# Nanobody variants against a bacterial VOC family protein

Target, a bacterial VOC family protein: MTRGIDHIGMTVPSIEEATRFFKEAFEAQVSYDVQRPEQQPMEGEEVEQQLDLPSGRKIVHMRLLRLGNGPSIELFELAASPNQPTAGIADMGLHHFALYVDDIEEASERIQQAGGSLLSEPHPLAGVEDGEGNRGVYGKTPWGSLVELIVYPSGIDYPKDSEAKRWTPDKRE

Starting nanobody (both chains numbered sequentially): QVQLVESGGGLVQPGRSLRLSCAASGYTQNIYMMAWYRQAPGKQRELVASIFVTGTTQYADSVKGRFTISRDNGKNTVYLQMNSLKPEDTAVYYCNVINFNYWGQGTQVTVSS

Computed backbone of the complex, before any changes:
Amino acid sequence: MTRGIDHIGMTVPSIEEATRFFKEAFEAQVSYDVQRPEQQPMEGEEVEQQLDLPSGRKIVHMRLLRLGNGPSIELFELAASPNQPTAGIADMGLHHFALYVDDIEEASERIQQAGGSLLSEPHPLAGVEDGEGNRGVYGKTPWGSLVELIVYPSGIDYPKDSEAKRWTPDKRE
Amino acid sequence: QVQLVESGGGLVQPGRSLRLSCAASGYTQNIYMMAWYRQAPGKQRELVASIFVTGTTQYADSVKGRFTISRDNGKNTVYLQMNSLKPEDTAVYYCNVINFNYWGQGTQVTVSS
């Protein structure tokens, strides 16, 4: 039985810079490093097969972060800069994650102060997600990854034929 | 709006050096990460180097040890020192502010004997 998403993987240009951003913007906490820069890089045929790592690439740093009461983010840093830019909405695959925040105005300010950016002002949600005080906004990390801030205090207007309710992180008191 | 102006390109012989500059203006938000990309005819645009406001840098394998990216935060200007130039470095070089996806018009670098 699948119990849920344990973590999401993200390749970043620098784990130290990304960690600083996540700590400043979202109060992230370091769990541990799986691979440290002082160690021999992860590379070669076995790693290439196990991780679908393109031939000749090397992983020099891996770190697990916790973001509040939600799943972890597993950061990867390669020896040389990967191709950029980051994935956007129009690209296949994972392109963003969303963080439930208690105060979207405060969170919007923090992401910008930490070096990120917002694509708009926070705005009402739409459709079944529309409701009093329900708001969201998309932004970007300093290296261009898409992130979303969201809050829905009035809940979701689920259709009668819904098979599941949305999981919502508990408060971090 | 943000404007990015590149300069310093030109025609040089292999083994010589060039220094590119890119000045950012018209911004209303902090410029956290800047980059140099290049595009050769018929090829995709590729990342050459990037730099955080803190000075942390990243380089493509093809330029490591030969190119150096730097920035002057007071002027919001990024530089690319290109040493030991090779014919395969021939391209239009573009300046980019990564988290806002702003691009300059580019400066041509041609390396030939």

All structures and binding effects described here were predicted by computation, and none was measured.

## F to Y at position 100

Mutating F to Y at position 100, in CDR3 of the nanobody, left predicted affinity essentially unchanged. F100 had rested against target S117, whereas Y100, with its added hydroxyl, made no consistent target contact. The original contact therefore seemed to contribute little. The starting design remained the parent sequence.

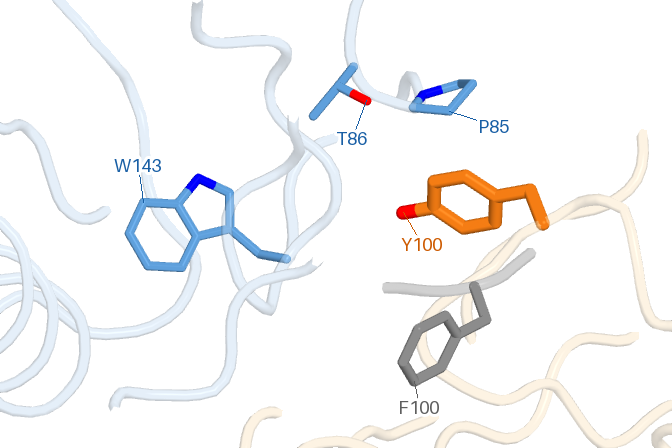
F to Y at position 100 near target P85, T86 and W143, with the old binder superposed on the new pose (old side chain gray, new orange, target blue). The close-ups each come from a single predicted structure, whose polar contacts are dashed; some don't hold up in repeat predictions, and the text doesn't count them.

## T to S at position 54 and I to F at position 98

Combining T to S at position 54 (CDR2) with I to F at position 98 (CDR3) gave a large predicted loss. In the parent sequence, T54 hydrogen-bonded to and lay against target E17, while I98 contacted target W143. The variant could not be placed reliably on the target. Removing a methyl group or adding a bulky ring could each have been responsible, and neither mutation was kept.

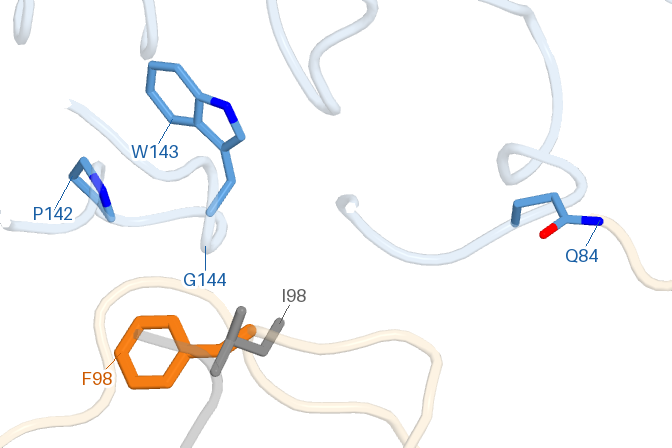
I to F at position 98, with target Q84, P142, W143 and G144.

## F to A at position 52

The CDR2 mutation F to A at position 52 was predicted to destabilize the complex severely. The F52 ring had covered target P13 and E17, and without it no dependable binding arrangement emerged. Aromatic rings sit well against proline, and alanine was probably too small to fill that space. The variant was discarded.

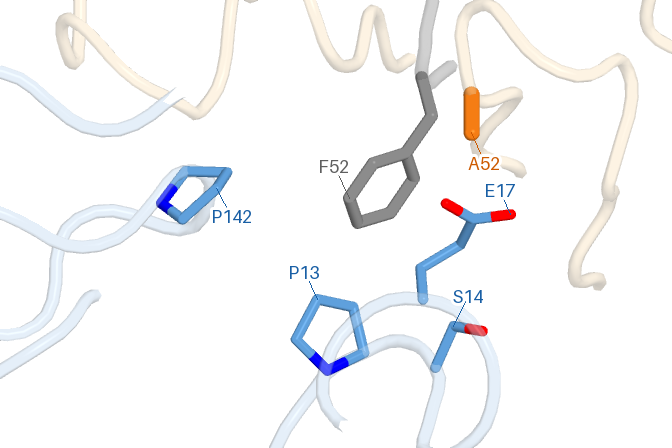
F to A at position 52, with target P13, S14, E17 and P142.

## M to I at position 33 and N to Y at position 99

With M to I at position 33 (CDR1) and N to Y at position 99 (CDR3), the nanobody ranked far lower than the parent sequence. M33 had bridged target P13 and W143, while N99 contacted target P142 and hydrogen-bonded through its backbone to target S117. The variant's orientation was uncertain. Branching at 33 or bulk at 99 may have spoiled the fit, and both mutations were dropped.

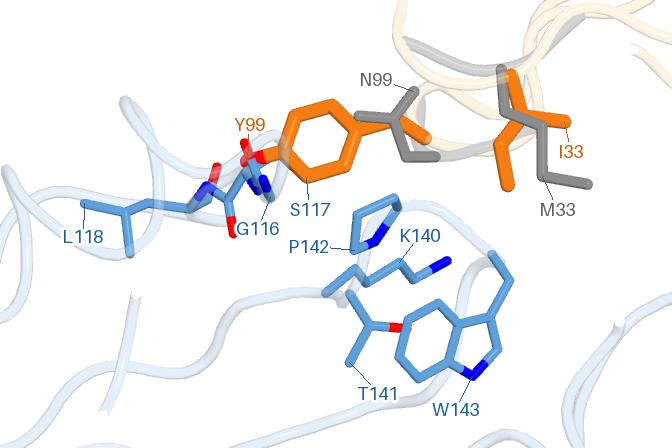
M to I at position 33 and N to Y at position 99, superposed on the earlier pose, with target S117, P142 and W143.

## I to N at position 98 and F to E at position 100

Predicted affinity decreased when I to N at position 98 accompanied F to E at position 100. Where I98 had leaned on target W143, N98 only grazed target P142, W143 and G144. E100 gave up target S117 and merely brushed target K140.

Elsewhere, binder Q58 gained hydrogen bonds to target E77 and the P13 backbone, and binder N101 met target P85. However, binder Y59, D61 and K64 lost their respective contacts with target S81, A80 and A79. Making two hydrophobic side chains polar apparently shifted the interface, and the pair was not retained.

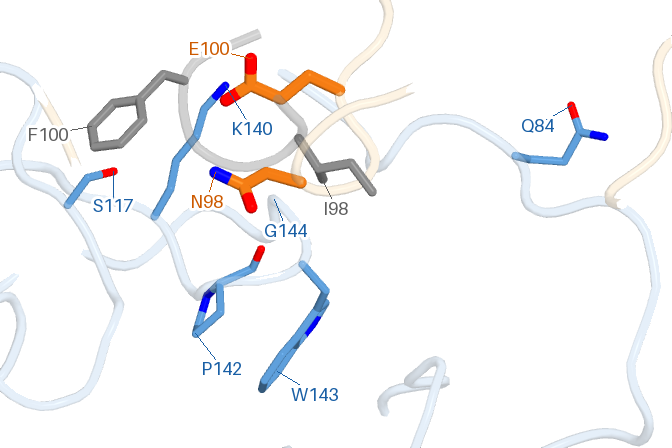
I to N at position 98 and F to E at position 100, with target S117, K140 and W143.

## Q to E at position 58

A large predicted loss followed Q to E at position 58, in CDR2. Q58 had lain against target P13, but the variant had no well-defined placement. Because the two side chains are similar in shape, the new negative charge, near a target segment carrying E16 and E17, was a plausible cause. Glutamine was kept.

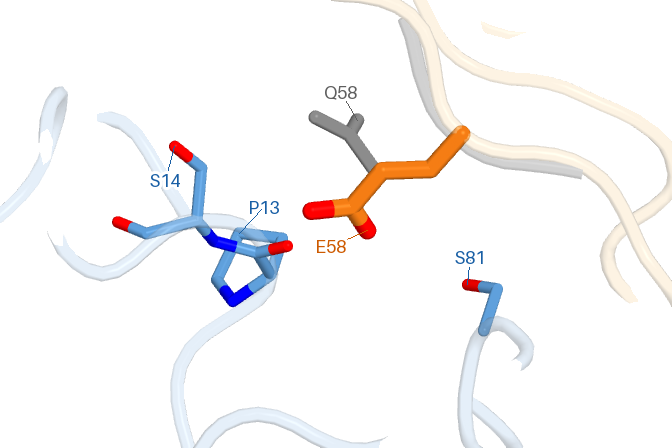
Q to E at position 58, superposed on the earlier pose, with target P13, S14 and S81.

## T to H at position 56

The variant with T to H at position 56, in CDR2, ranked far lower. T56 had both touched and hydrogen-bonded to target E17, and no reliable arrangement was found with histidine. Although an imidazole can donate a hydrogen bond, it may not have fitted where the compact threonine did. The parent sequence stood.

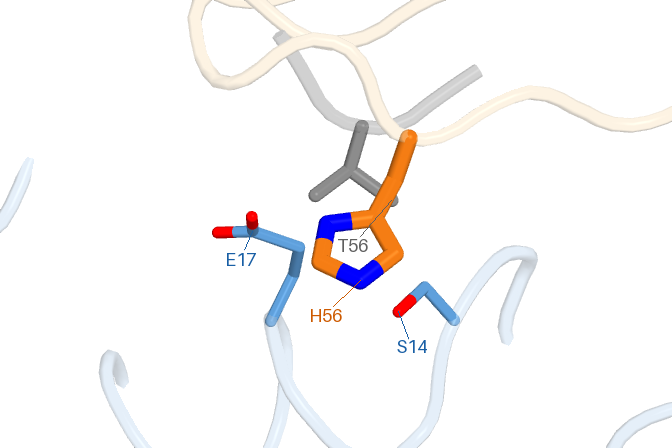
T to H at position 56, with target S14 and E17.

## N to L at position 99

Changing N to L at position 99 was predicted to destabilize the complex strongly, leaving its geometry uncertain. N99 had sat against target P142, with its backbone bonded to target S117. Leucine can form the same backbone bond, so the difficulty presumably lay in its nonpolar, slightly bulkier side chain. It was not adopted.

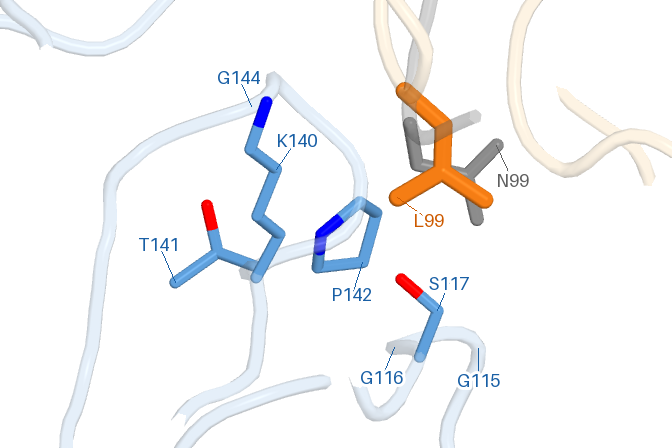
N to L at position 99, with target G116, S117 and P142.

## M to F at position 33 and T to N at position 54

Together, M to F at position 33 and T to N at position 54 sharply decreased predicted affinity. With no trustworthy placement, neither the contacts of M33 with target P13 and W143 nor the bond from T54 to target E17 had a clear replacement. A rigid ring or an altered hydrogen-bond geometry could have been responsible. Both mutations were set aside.

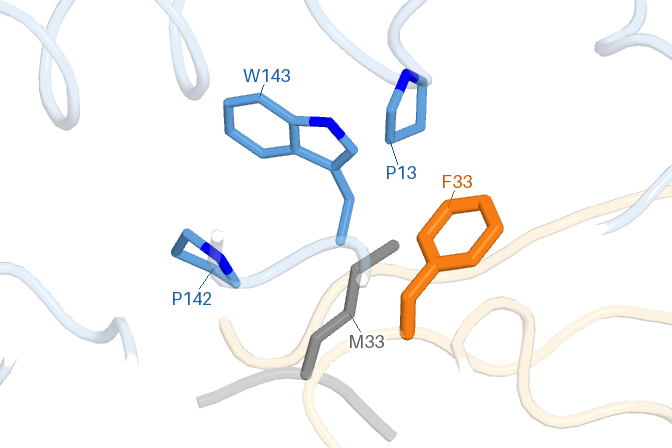
M to F at position 33, with target P13, P142 and W143.

## M to R at position 33 and Q to R at position 58

Introducing M to R at position 33 and Q to R at position 58 produced a large predicted loss. Both original residues had touched target P13, and M33 also met target W143. The variant did not settle into a dependable orientation. Long, charged side chains may have suited this nonpolar patch poorly, despite the glutamates nearby. The parent sequence was unchanged.

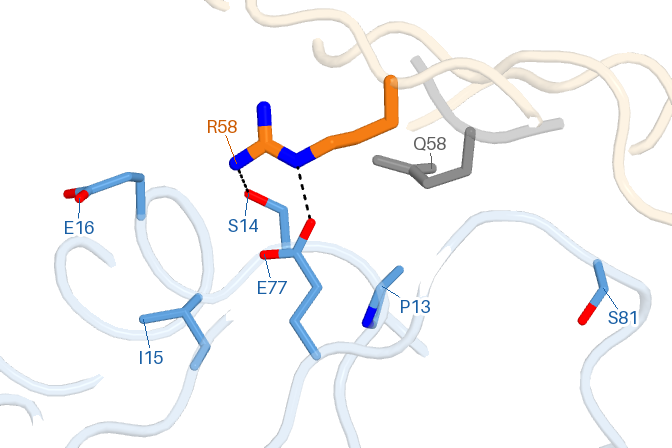
Q to R at position 58, with target P13, E16, E77 and S81.

## N to S at position 99

The mutation N to S at position 99 was predicted to be about neutral. S99 preserved both the backbone hydrogen bond to target S117 and the contact with target P142. Compared with leucine, this suggested that the site accepted a small polar residue without needing an amide. Absent a gain, asparagine stayed.

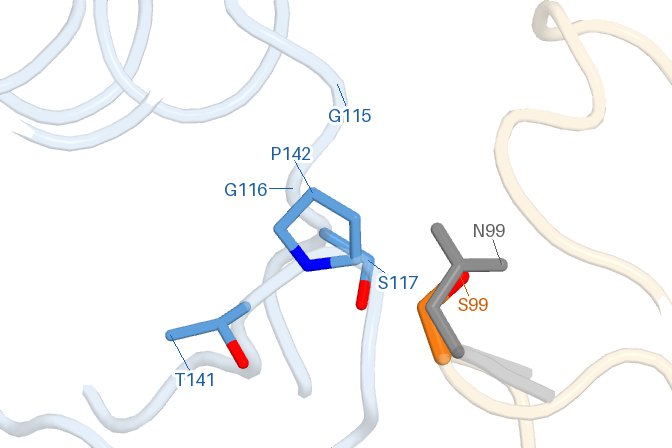
N to S at position 99, with target G116, S117 and P142.

## T to L at position 56

For T to L at position 56, predicted affinity decreased steeply. Leucine lacked a hydroxyl to reproduce the T56 hydrogen bond to target E17, and the variant could not be positioned with any certainty. Together with the histidine result, this implied a need for both small size and hydrogen bonding. Threonine was retained.

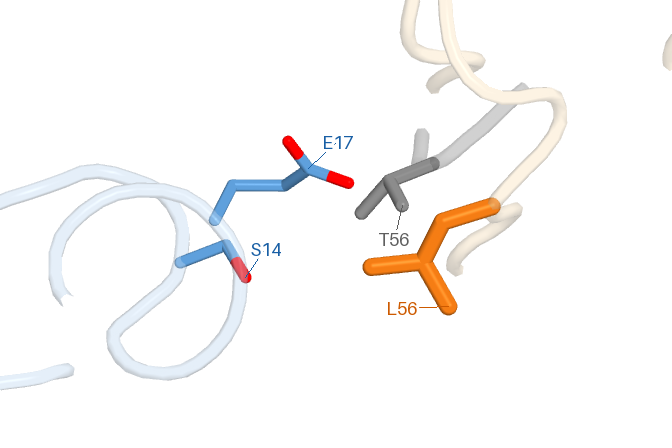
T to L at position 56, with target S14 and E17.

## Y to F at position 59

The variant carrying Y to F at position 59, in CDR2, ranked about level with the parent sequence. F59 kept the main-chain hydrogen bond that Y59 had made with the backbone of target S81, and added another from its own backbone to that residue. Since these bonds did not involve the ring, the hydroxyl appeared dispensable. The mutation was not carried forward.

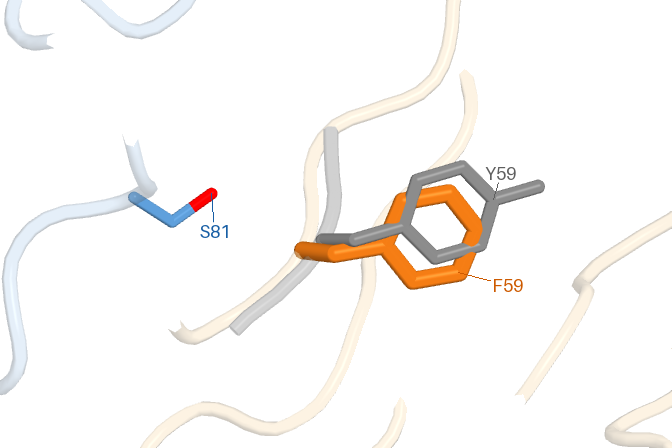
Y to F at position 59, with target S81.

## Y to T at position 32

Mutating Y to T at position 32, in CDR1, was predicted to stabilize the complex. Y32 had hydrogen-bonded to target R20 and contacted target G115 and P142. T32 kept the latter two contacts and exchanged the R20 bond for one to the G115 backbone. Binder Q29 also gained a contact with target S117 and a hydrogen bond to the backbone of target L118. The shorter side chain may have let CDR1 settle closer to this loop. This variant became the parent sequence.

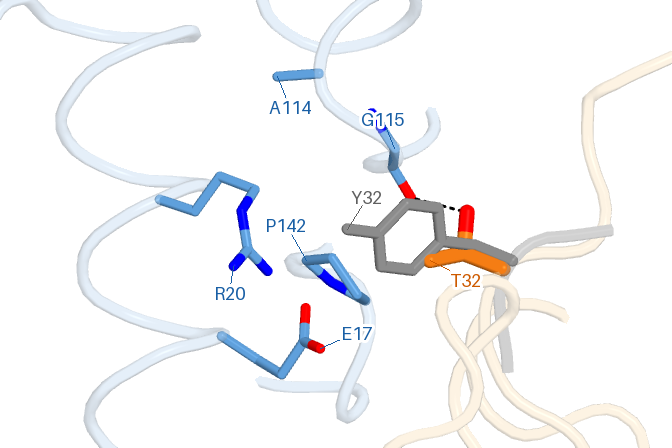
Y to T at position 32, with target R20, G115 and P142.

## N to L at position 30 and N to R at position 99

Pairing N to L at position 30 (CDR1) with N to R at position 99 gave a predicted loss against the new parent sequence. N30 had only skimmed target Q112, and L30 made no persistent contact. R99 lay against target S117 and hydrogen-bonded to the backbone of target G116, replacing the N99 backbone bond to S117 and its P142 contact. Binder Q29 lost both its new interactions, and binder M33 lost target P13. Either mutation might have displaced CDR1, and neither was kept.

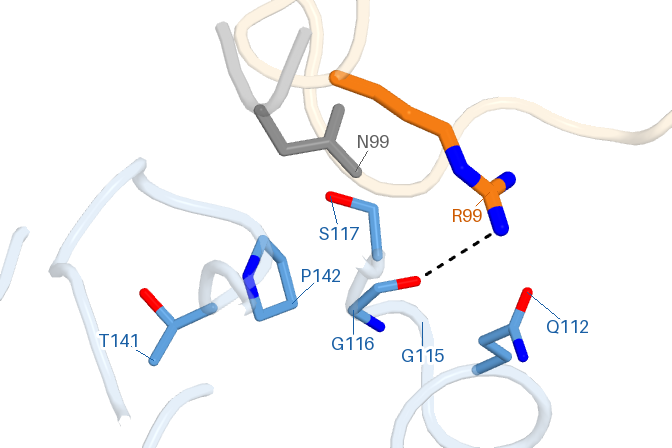
N to R at position 99, with target G116, S117 and P142.

## I to V at position 98 and F to L at position 100

With I to V at position 98 and F to L at position 100, predicted affinity increased over the parent sequence. V98 maintained the contact with target W143, while L100 only grazed target S117, which F100 had rested against. Both side chains became smaller but stayed hydrophobic. These contacts did not explain the gain, and neither mutation was tested alone. Both were carried forward.

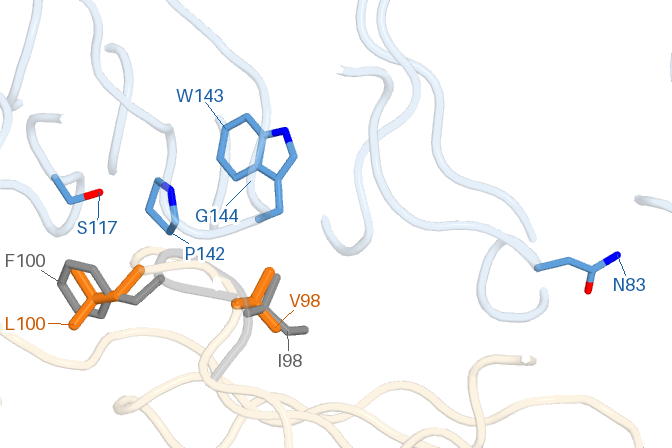
I to V at position 98 and F to L at position 100, with target S117, P142 and W143.

## Final design and target preferences

The best design combined Y to T at position 32, I to V at position 98 and F to L at position 100. It ranked far higher than the starting nanobody, with a confidently modelled interface.

Final nanobody: QVQLVESGGGLVQPGRSLRLSCAASGYTQNITMMAWYRQAPGKQRELVASIFVTGTTQYADSVKGRFTISRDNGKNTVYLQMNSLKPEDTAVYYCNVVNLNYWGQGTQVTVSS

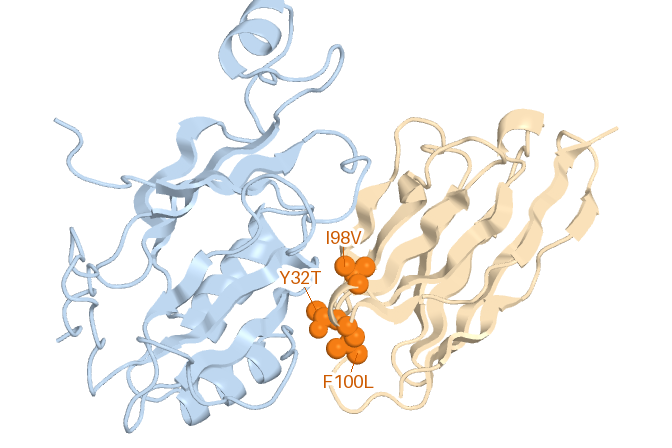
The final complex, with the target pale blue, the binder pale orange and side chains differing from the start as orange spheres.

Around target P13 and W143, the predictions favored nonpolar cover from the binder: an aromatic ring at 52, methionine at 33 and a compact aliphatic residue at 98. Neutral Q58 bordered this patch, while binder T54 and T56 supplied hydrogen bonds to target E17. The evidence at 33, 54 and 98 came only from paired mutations.

Along the target loop from G115 to L118, the predictions favored small polar binder residues, threonine at 32 and asparagine or serine at 99, with Q29 bonding to the target backbone. At target A79 to S81, the binder's backbone at 59 accommodated either tyrosine or phenylalanine, supported by framework L47, D61 and K64. Binder position 100 contributed little direct contact.

The predictions argued against shrinking binder F52 to alanine, placing a negative charge at 58, enlarging T56 or putting leucine at 99. Less conclusively, they also disfavored large residues at 99 and making 98 and 100 polar together.